# A nanobody against a bacteriocin immunity protein

Our target is the bacteriocin immunity protein from Ligilactobacillus equi.

Target sequence: MKHEERLAELNNKLGAFYEALDNETAQALVREAYYQINQGSPQANYHAIPQAMQELKRGLGTLSMRRANYLTGQSALLWRELEPYTRQSFLQNIGLARGYFG

Starting nanobody, numbered sequentially: QVQLQESGGGLVQAGGSLRLSCAASGSISKISNMGWYRQAPGKQRELVAHSFSGGMTVYADSVKGRFTISRDNAKNTVYLQMNSLKPEDTAVYYCNAQIKTSSGRYYSYWGQGTQVTVSS

Co-folded model of the target and the binder:
């Protein structure tokens, strides 16, 4: 089953994005998303991943000076890798959301 | 092949301290994160603390201010300093890490667990 591999890939991308950011508010949003996604059981992860990623996207979108000062070359590239995880259809396609099982 | 080995668990009175260690060994290219989950009897496994190589640390609300995670990247080892322990901290503590092997992919690894028992 590819679920743990896919989750590890997402977690690694979140960590890399956190490291590339130099904005404390943006970093806190990434940390919260990681926390919500990694609470415990695989079933909890399925419920948490779409909401956590949508909240991350929403929070980054409302951040003062949106995208002007906190997404630079490296962090902008890493955000492009993470942005698909904010979409339900993508999560279903890679097996990190409910549609994969049902 | 990668293995995680926990140590440092045991019995301690409420208010006491313990320090857990977890060492990763094997075919390791890079460790993305390492940390701890715990599971008490009859409960689901829950995140306790995780540390990333880039400096992100994450704690469960129930342990913030009492537990401190740290890493020794040279030894591929993570530590959990547990202070002000309470009976509700009683659980098996599992090390977890996401590790890039020689295959070039990240996989999630788990230790066998170490028992922490906090008596009232």
């Amino acid at each position: 089953m590819k679920h743990e591999e896919r989750l590890a890939e997402l977690n690694n991308k979140l960590g890399a994005f956190y490291e590339a950011l130099d904005n404390e508010t943006a970093q806190a949003l990434v940390r919260e998303a990681y926390y919500q996604i990694n609470q415990g059981s695989p079933q909890a992860n399925y419920h948490a991943i779409p909401q956590a990623m949508q909240e991350l996207k929403r929070g980054l979108g409302t951040l003062s000076m949106r995208r002007a000062n906190y997404l630079t070359g490296q962090s902008a590239l890493l955000w492009r890798e993470l942005e698909p995880y904010t979409r339900q259809s993508f999560l279903q396609n890679i097996g990190l959301a409910r549609g994969y099982f049902g | 092949q990668v293995q995680l080995q926990e140590s440092g668990g045991g019995l301690v009175q409420a208010g006491g301290s313990l320090r857990l260690s977890c060492a990763a060994s094997g075919s390791i290219s890079k460790i993305s994160n390492m940390g701890w989950y715990r599971q008490a009897p009859g409960k689901q496994r829950e995140l306790v603390a995780h540390s990333f190589s880039g400096g992100m640390t994450v704690y469960a609300d129930s342990v913030k201010g009492r537990f401190t995670i740290s890493r020794d990247n040279a030894k591929n080892t993570v530590y959990l300093q547990m202070n002000s322990l309470k009976p509700e901290d009683t659980a098996v503590y599992y090390c977890n890490a996401q590790i890039k092997t020689s295959s070039g992919r990240y996989y999630s690894y788990w230790g066998q667990g170490t028992q922490v028992t906090v008596s009232s």

Every structure and effect we discuss comes from a prediction model, and real binding may differ.

## Around CDR2 and CDR1

Owing to our first changes, M56F and S108D, the complex is predicted to weaken. In CDR2, F56 keeps methionine's contacts with target Y18, R31 and Y34 and adds G15, while D108 in CDR3 settles against target E4. Pairing two acids may be costly, and binder Y106 also lets go of target N12. We keep the starting design as the baseline.

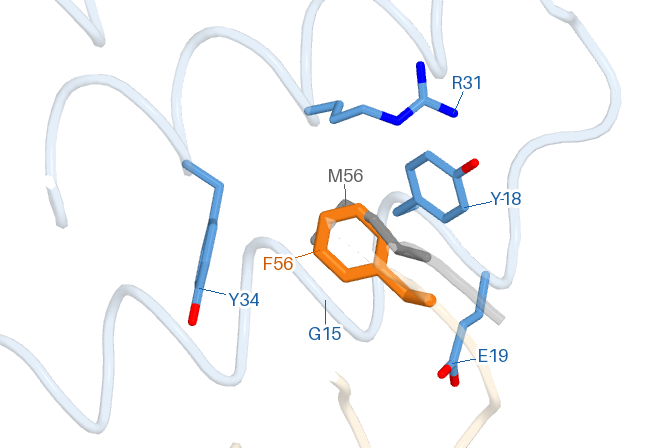
M56F beside target G15, Y18, E19, R31 and Y34, with the old side chain gray, the new one orange and target residues blue. In every panel, a dashed line is a polar contact in that particular model; the description keeps to bonds found in a majority of the models.

What the S32E and Y107H mutant does to predicted binding is essentially nothing. In CDR1, position 32 trades its hydrogen bond to target N12 for packing, and CDR3 position 107 loses a faint touch on target E5. Neither old contact looks essential, and the baseline stays.

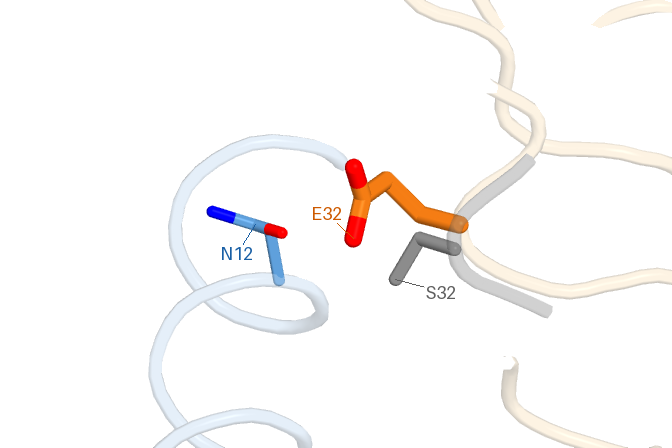
S32E beside target N12.

Now take F52L with G54S: probably a better binder. Both sit in CDR2. The smaller L52 stays on target Y34 but leaves G15, and S54 now packs there and hydrogen bonds to its backbone. A glycine leaves the helix backbone exposed, which plausibly suits a small hydroxyl side chain. We can't divide the credit, and both changes enter the baseline.

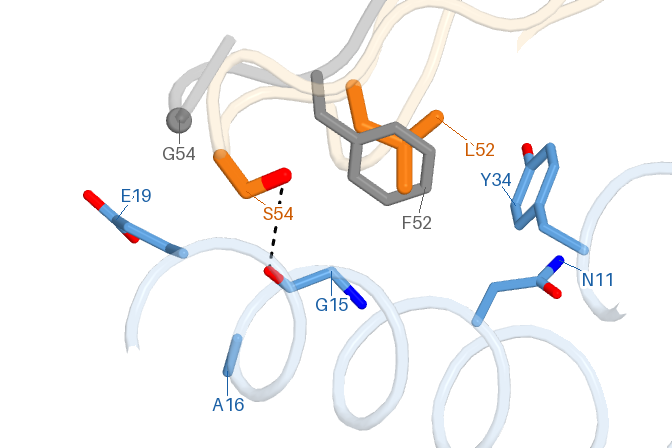
F52L and G54S with target N11, G15, A16, E19 and Y34.

## CDR3 and the target's first helix

With Y59L and Q98F, the modelled complex weakens. CDR2 position 59 only grazes target Y35, before and after. In CDR3, Q98 packs on target A8 and hydrogen bonds to N11; phenylalanine keeps the packing but has no polar group for the bond. We set this mutant aside.

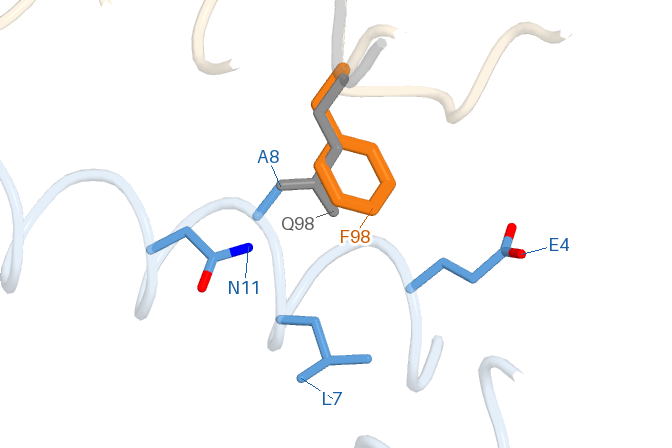
Q98F with target E4, L7, A8 and N11.

What Q98F does alongside Y106N is reduce predicted binding. F98 reaches target L7 as well as A8, but again gives up N11. The shorter N106, also in CDR3, stays on A8 and loses tyrosine's hydrogen bond to target N12. Extra nonpolar contact seems a poor exchange for these bonds, so the baseline holds.

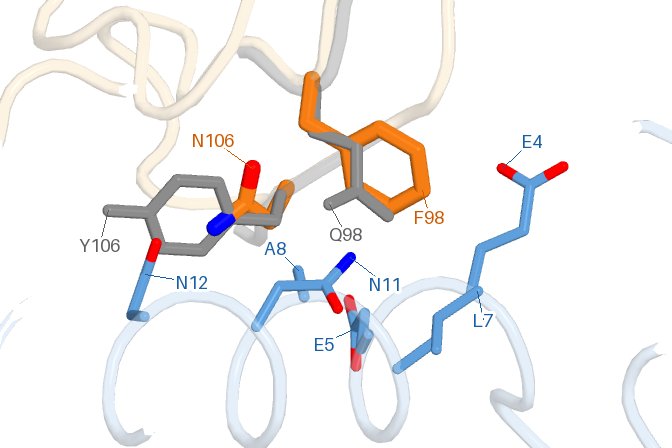
Q98F and Y106N with target E4, E5, L7, A8, N11 and N12.

Next, N33Y with L52F: probably a far worse binder. In CDR1, position 33 abandons its hydrogen bond to target Y34 and bonds to N11, which binder Q98 releases. The restored F52 returns to target G15, and binder S54 stops packing there. Two large rings may crowd this patch, and we keep neither.

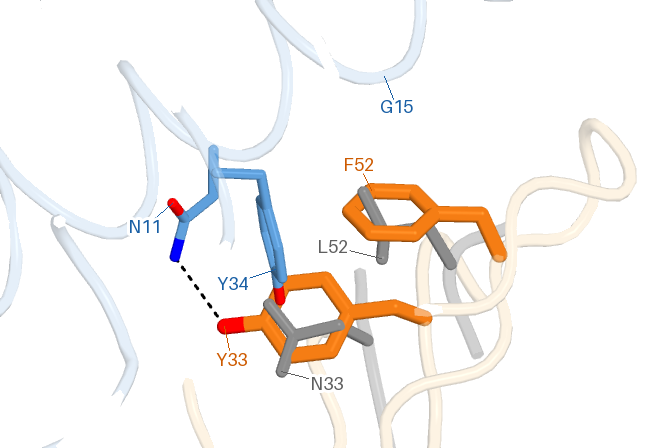
N33Y and L52F with target N11, G15 and Y34.

## From target Y35 to the edges of the site

Owing to V58F alone, the complex is expected to weaken sharply. This CDR2 valine rests on target Y34 and Y35. Phenylalanine keeps only Y35, and binder L47 and A60 both lose their packing on that ring. I would infer that the space is too tight for it. Valine stays.

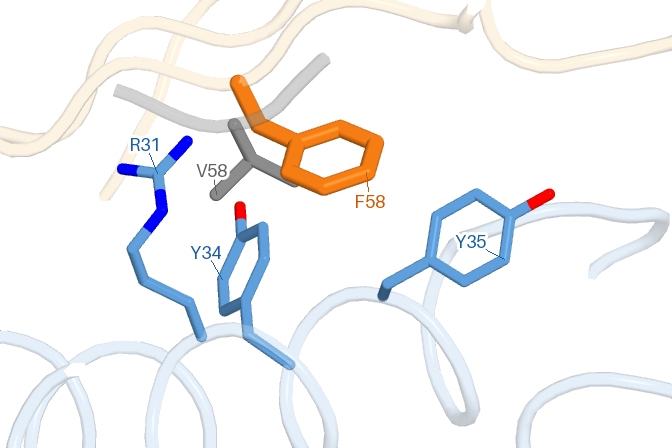
V58F with target R31, Y34 and Y35.

What R105P does to computed binding, relative to the baseline, is next to nothing. A salt bridge from CDR3 to target E5 gives way to simple packing. Exposed charge pairs often contribute little because water competes for them, which may apply here. We don't adopt the proline.

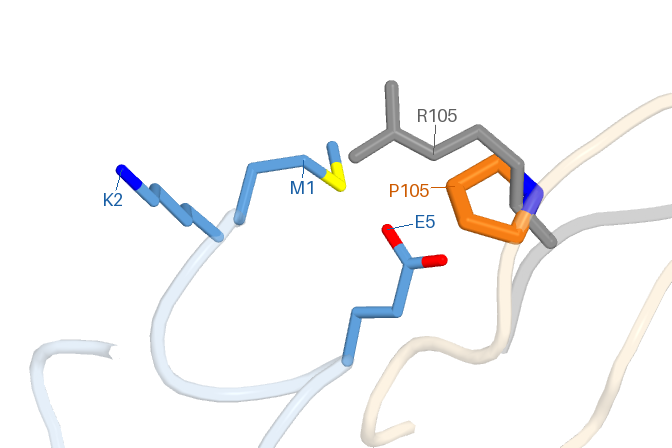
R105P with target M1, K2 and E5.

Consider S32N with S108T: probably neutral. N32 packs on target N12 in place of serine's hydrogen bond, binder Y106 loses its own bond there, and T108 comes away from target E4. Small packing gains elsewhere may compensate. The baseline is unchanged.

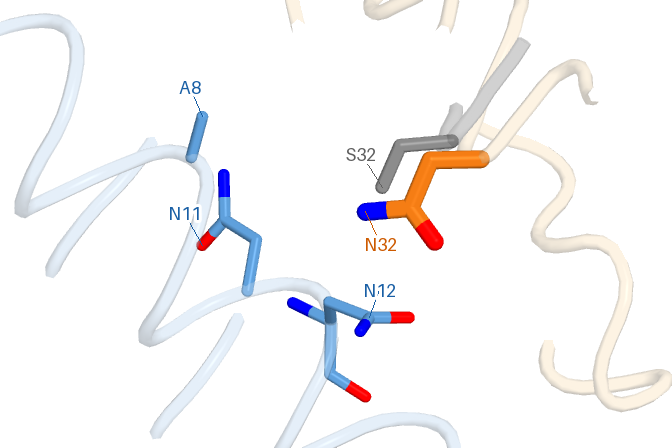
S32N with target A8, N11 and N12.

## Along the CDR2 strand

With M56I and Y59I, the predicted complex weakens greatly. Methionine spans target Y18, V30, R31 and Y34, whereas the shorter, branched isoleucine reaches only Y18 and R31. I59 just brushes target Q39, and the whole nanobody shifts. Methionine's flexible reach may be what this patch needs, so we retain it.

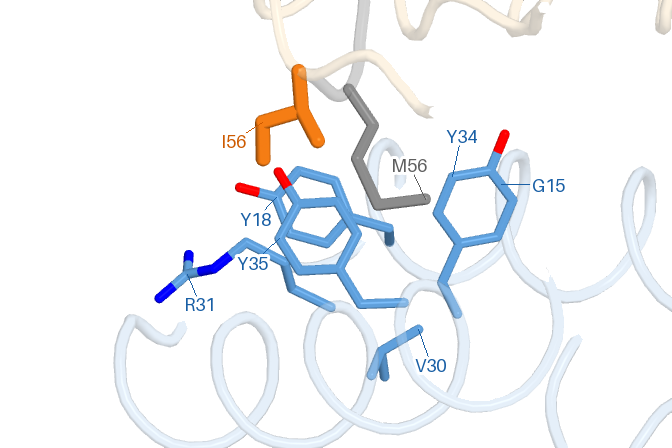
M56I with target G15, Y18, V30, R31, Y34 and Y35.

The effect of V58I and Q98Y on modelled binding is to reduce it. I58 keeps both target tyrosines, Y34 and Y35, and adds R31, although binder A60 leaves Y35. Y98 lies on target L7 and A8 without bonding to N11. That loss echoes Q98F, but we can't separate the two changes, and both are dropped.

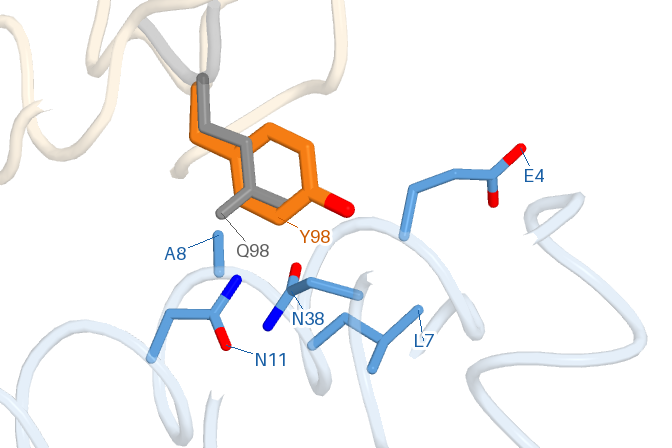
Q98Y with target E4, L7, A8, N11 and N38.

Now V58Q by itself: probably a much worse binder. Glutamine holds target Y35 but loses Y34, and binder A60 again leaves Y35. A longer, polar side chain appears ill suited to a spot against two aromatic rings. We stay with valine.

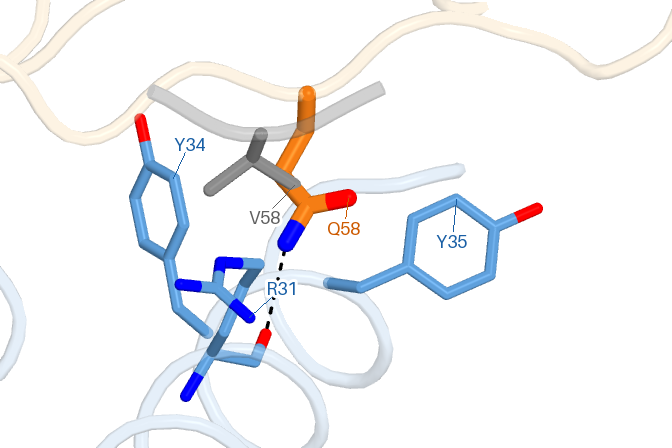
V58Q with target R31, Y34 and Y35.

Under Y59I and S108G, the complex is predicted to hold much as before. Position 59 loses its slight contact with target Y35, and G108 swaps packing on target E4 for a backbone hydrogen bond. The baseline stays, but Y59I being tolerated here points to M56I as the likelier cause of that pair's large drop.

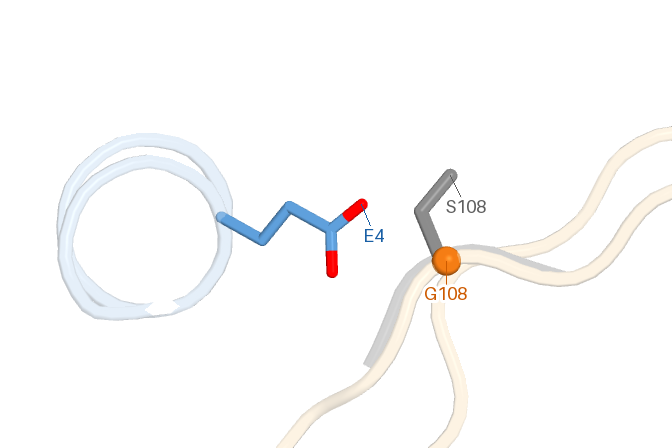
S108G beside target E4.

What S32T and T57I do to predicted binding is improve it. T32 packs on target N12 where serine made a hydrogen bond, and CDR2 position 57 still only skims target R31. Framework L47 gains packing on target N38 and a backbone hydrogen bond with Q39. Those gains also appear in weaker mutants, so the contacts don't really explain this result. Both changes join the baseline.

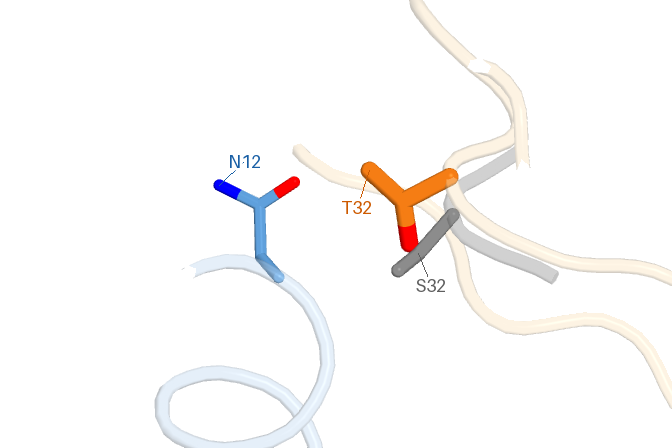
S32T beside target N12.

Then V58L with Q98K: probably a far worse binder. The model finds no reliable placement for the nanobody, so we have no new contacts to read. The changes replace both the valine on target R31, Y34 and Y35 and the glutamine bonded to target N11, and either could be responsible. Neither goes forward.

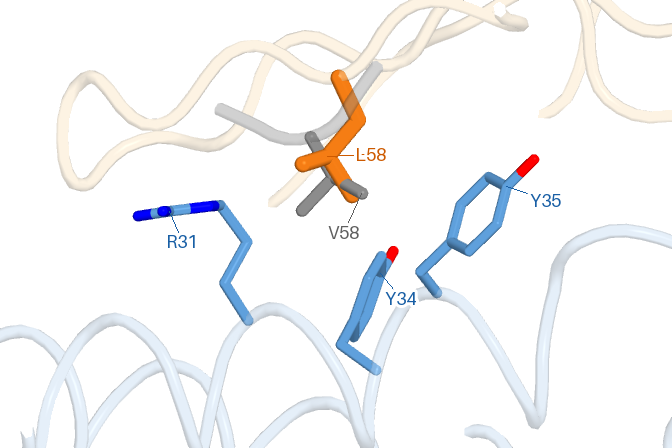
V58L with target R31, Y34 and Y35.

## Around target Y34

With N33Q and H50N, the modelled complex stays about as strong. Both positions still hydrogen bond to target Y34; N50 in CDR2 packs on it as histidine did, and Q33 adds packing. Amides can apparently fill the same roles, and we leave the baseline alone.

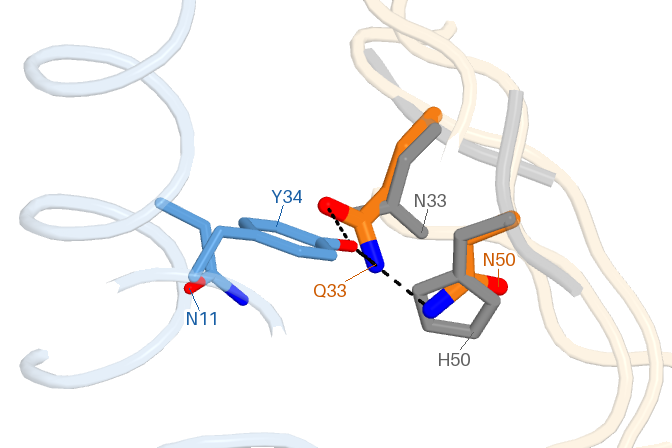
N33Q and H50N with target N11 and Y34.

What the H50Y and I57F mutant does to expected binding is reduce it severely. Y50 packs on target Y34 without the hydrogen bond, and binder N33 loses its bond too. F57 remains marginal to target R31, while binder M56 and V58 each shed a contact. The larger ring at 50 is my suspect, though it isn't tested alone. We discard both.

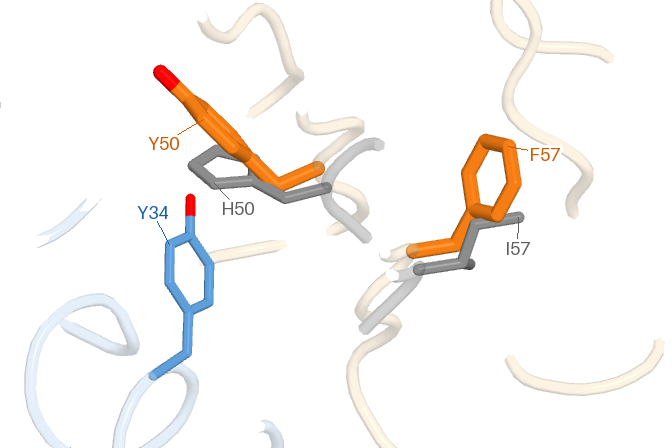
H50Y and I57F with target Y34.

Take N33M on its own: probably a better binder. Methionine gives up the hydrogen bond to target Y34 and scarcely touches it. Elsewhere, binder H50 gains target N38, Y107 packs on E5 and W110 hydrogen bonds to E4, while a few packing contacts disappear. The nanobody may settle more favorably, but the local contacts don't tell us why. We carry this change forward.

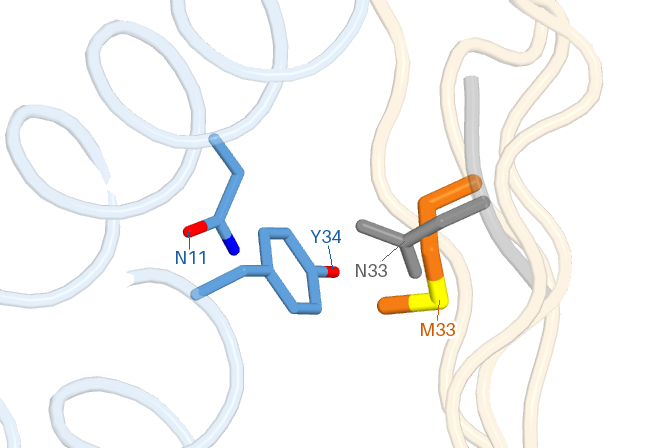
N33M with target N11 and Y34.

## What this target wants

The best design carries S32T, N33M, F52L, G54S and T57I. It is predicted to bind far better than the start, with a confidently modelled interface.

Final sequence: QVQLQESGGGLVQAGGSLRLSCAASGSISKITMMGWYRQAPGKQRELVAHSLSSGMIVYADSVKGRFTISRDNAKNTVYLQMNSLKPEDTAVYYCNAQIKTSSGRYYSYWGQGTQVTVSS

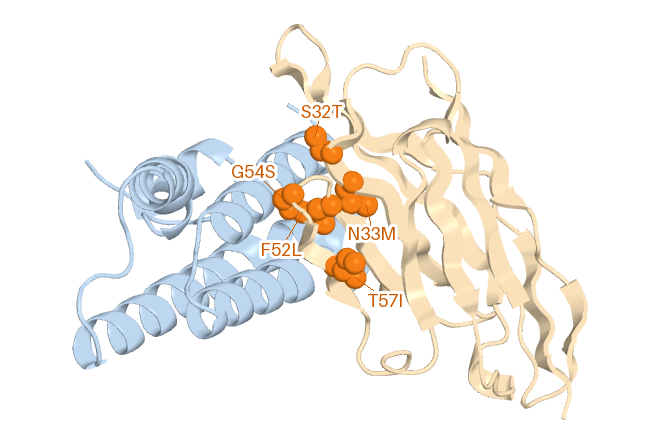
The whole final complex, with the target pale blue, the binder pale orange and side chains that differ from the start as orange spheres.

The predictions favor a close fit around target Y34 and Y35. On the binder, that means compact valine at 58, flexible methionine at 56, and a modest hydrogen-bonding side chain, histidine or asparagine, at 50. Framework Y37 and L47, never varied, extend the interface over target N38 and Q39.

Along the first helix, they favor binder Q98 bonded to target N11, Y106 on N12, and leucine at 52 paired with serine at 54 beside G15. Methionine is preferred at 33, and threonine at 32 helps as a pair with isoleucine at 57. Binder positions 59, 105, 107 and 108 look more forgiving.

Avoid bulky or polar replacements at 58, where the evidence is most direct. Be wary, too, of isoleucine at 56 and of large aromatics at 33, 50 and 98, all of which appear only in mutants predicted to bind worse.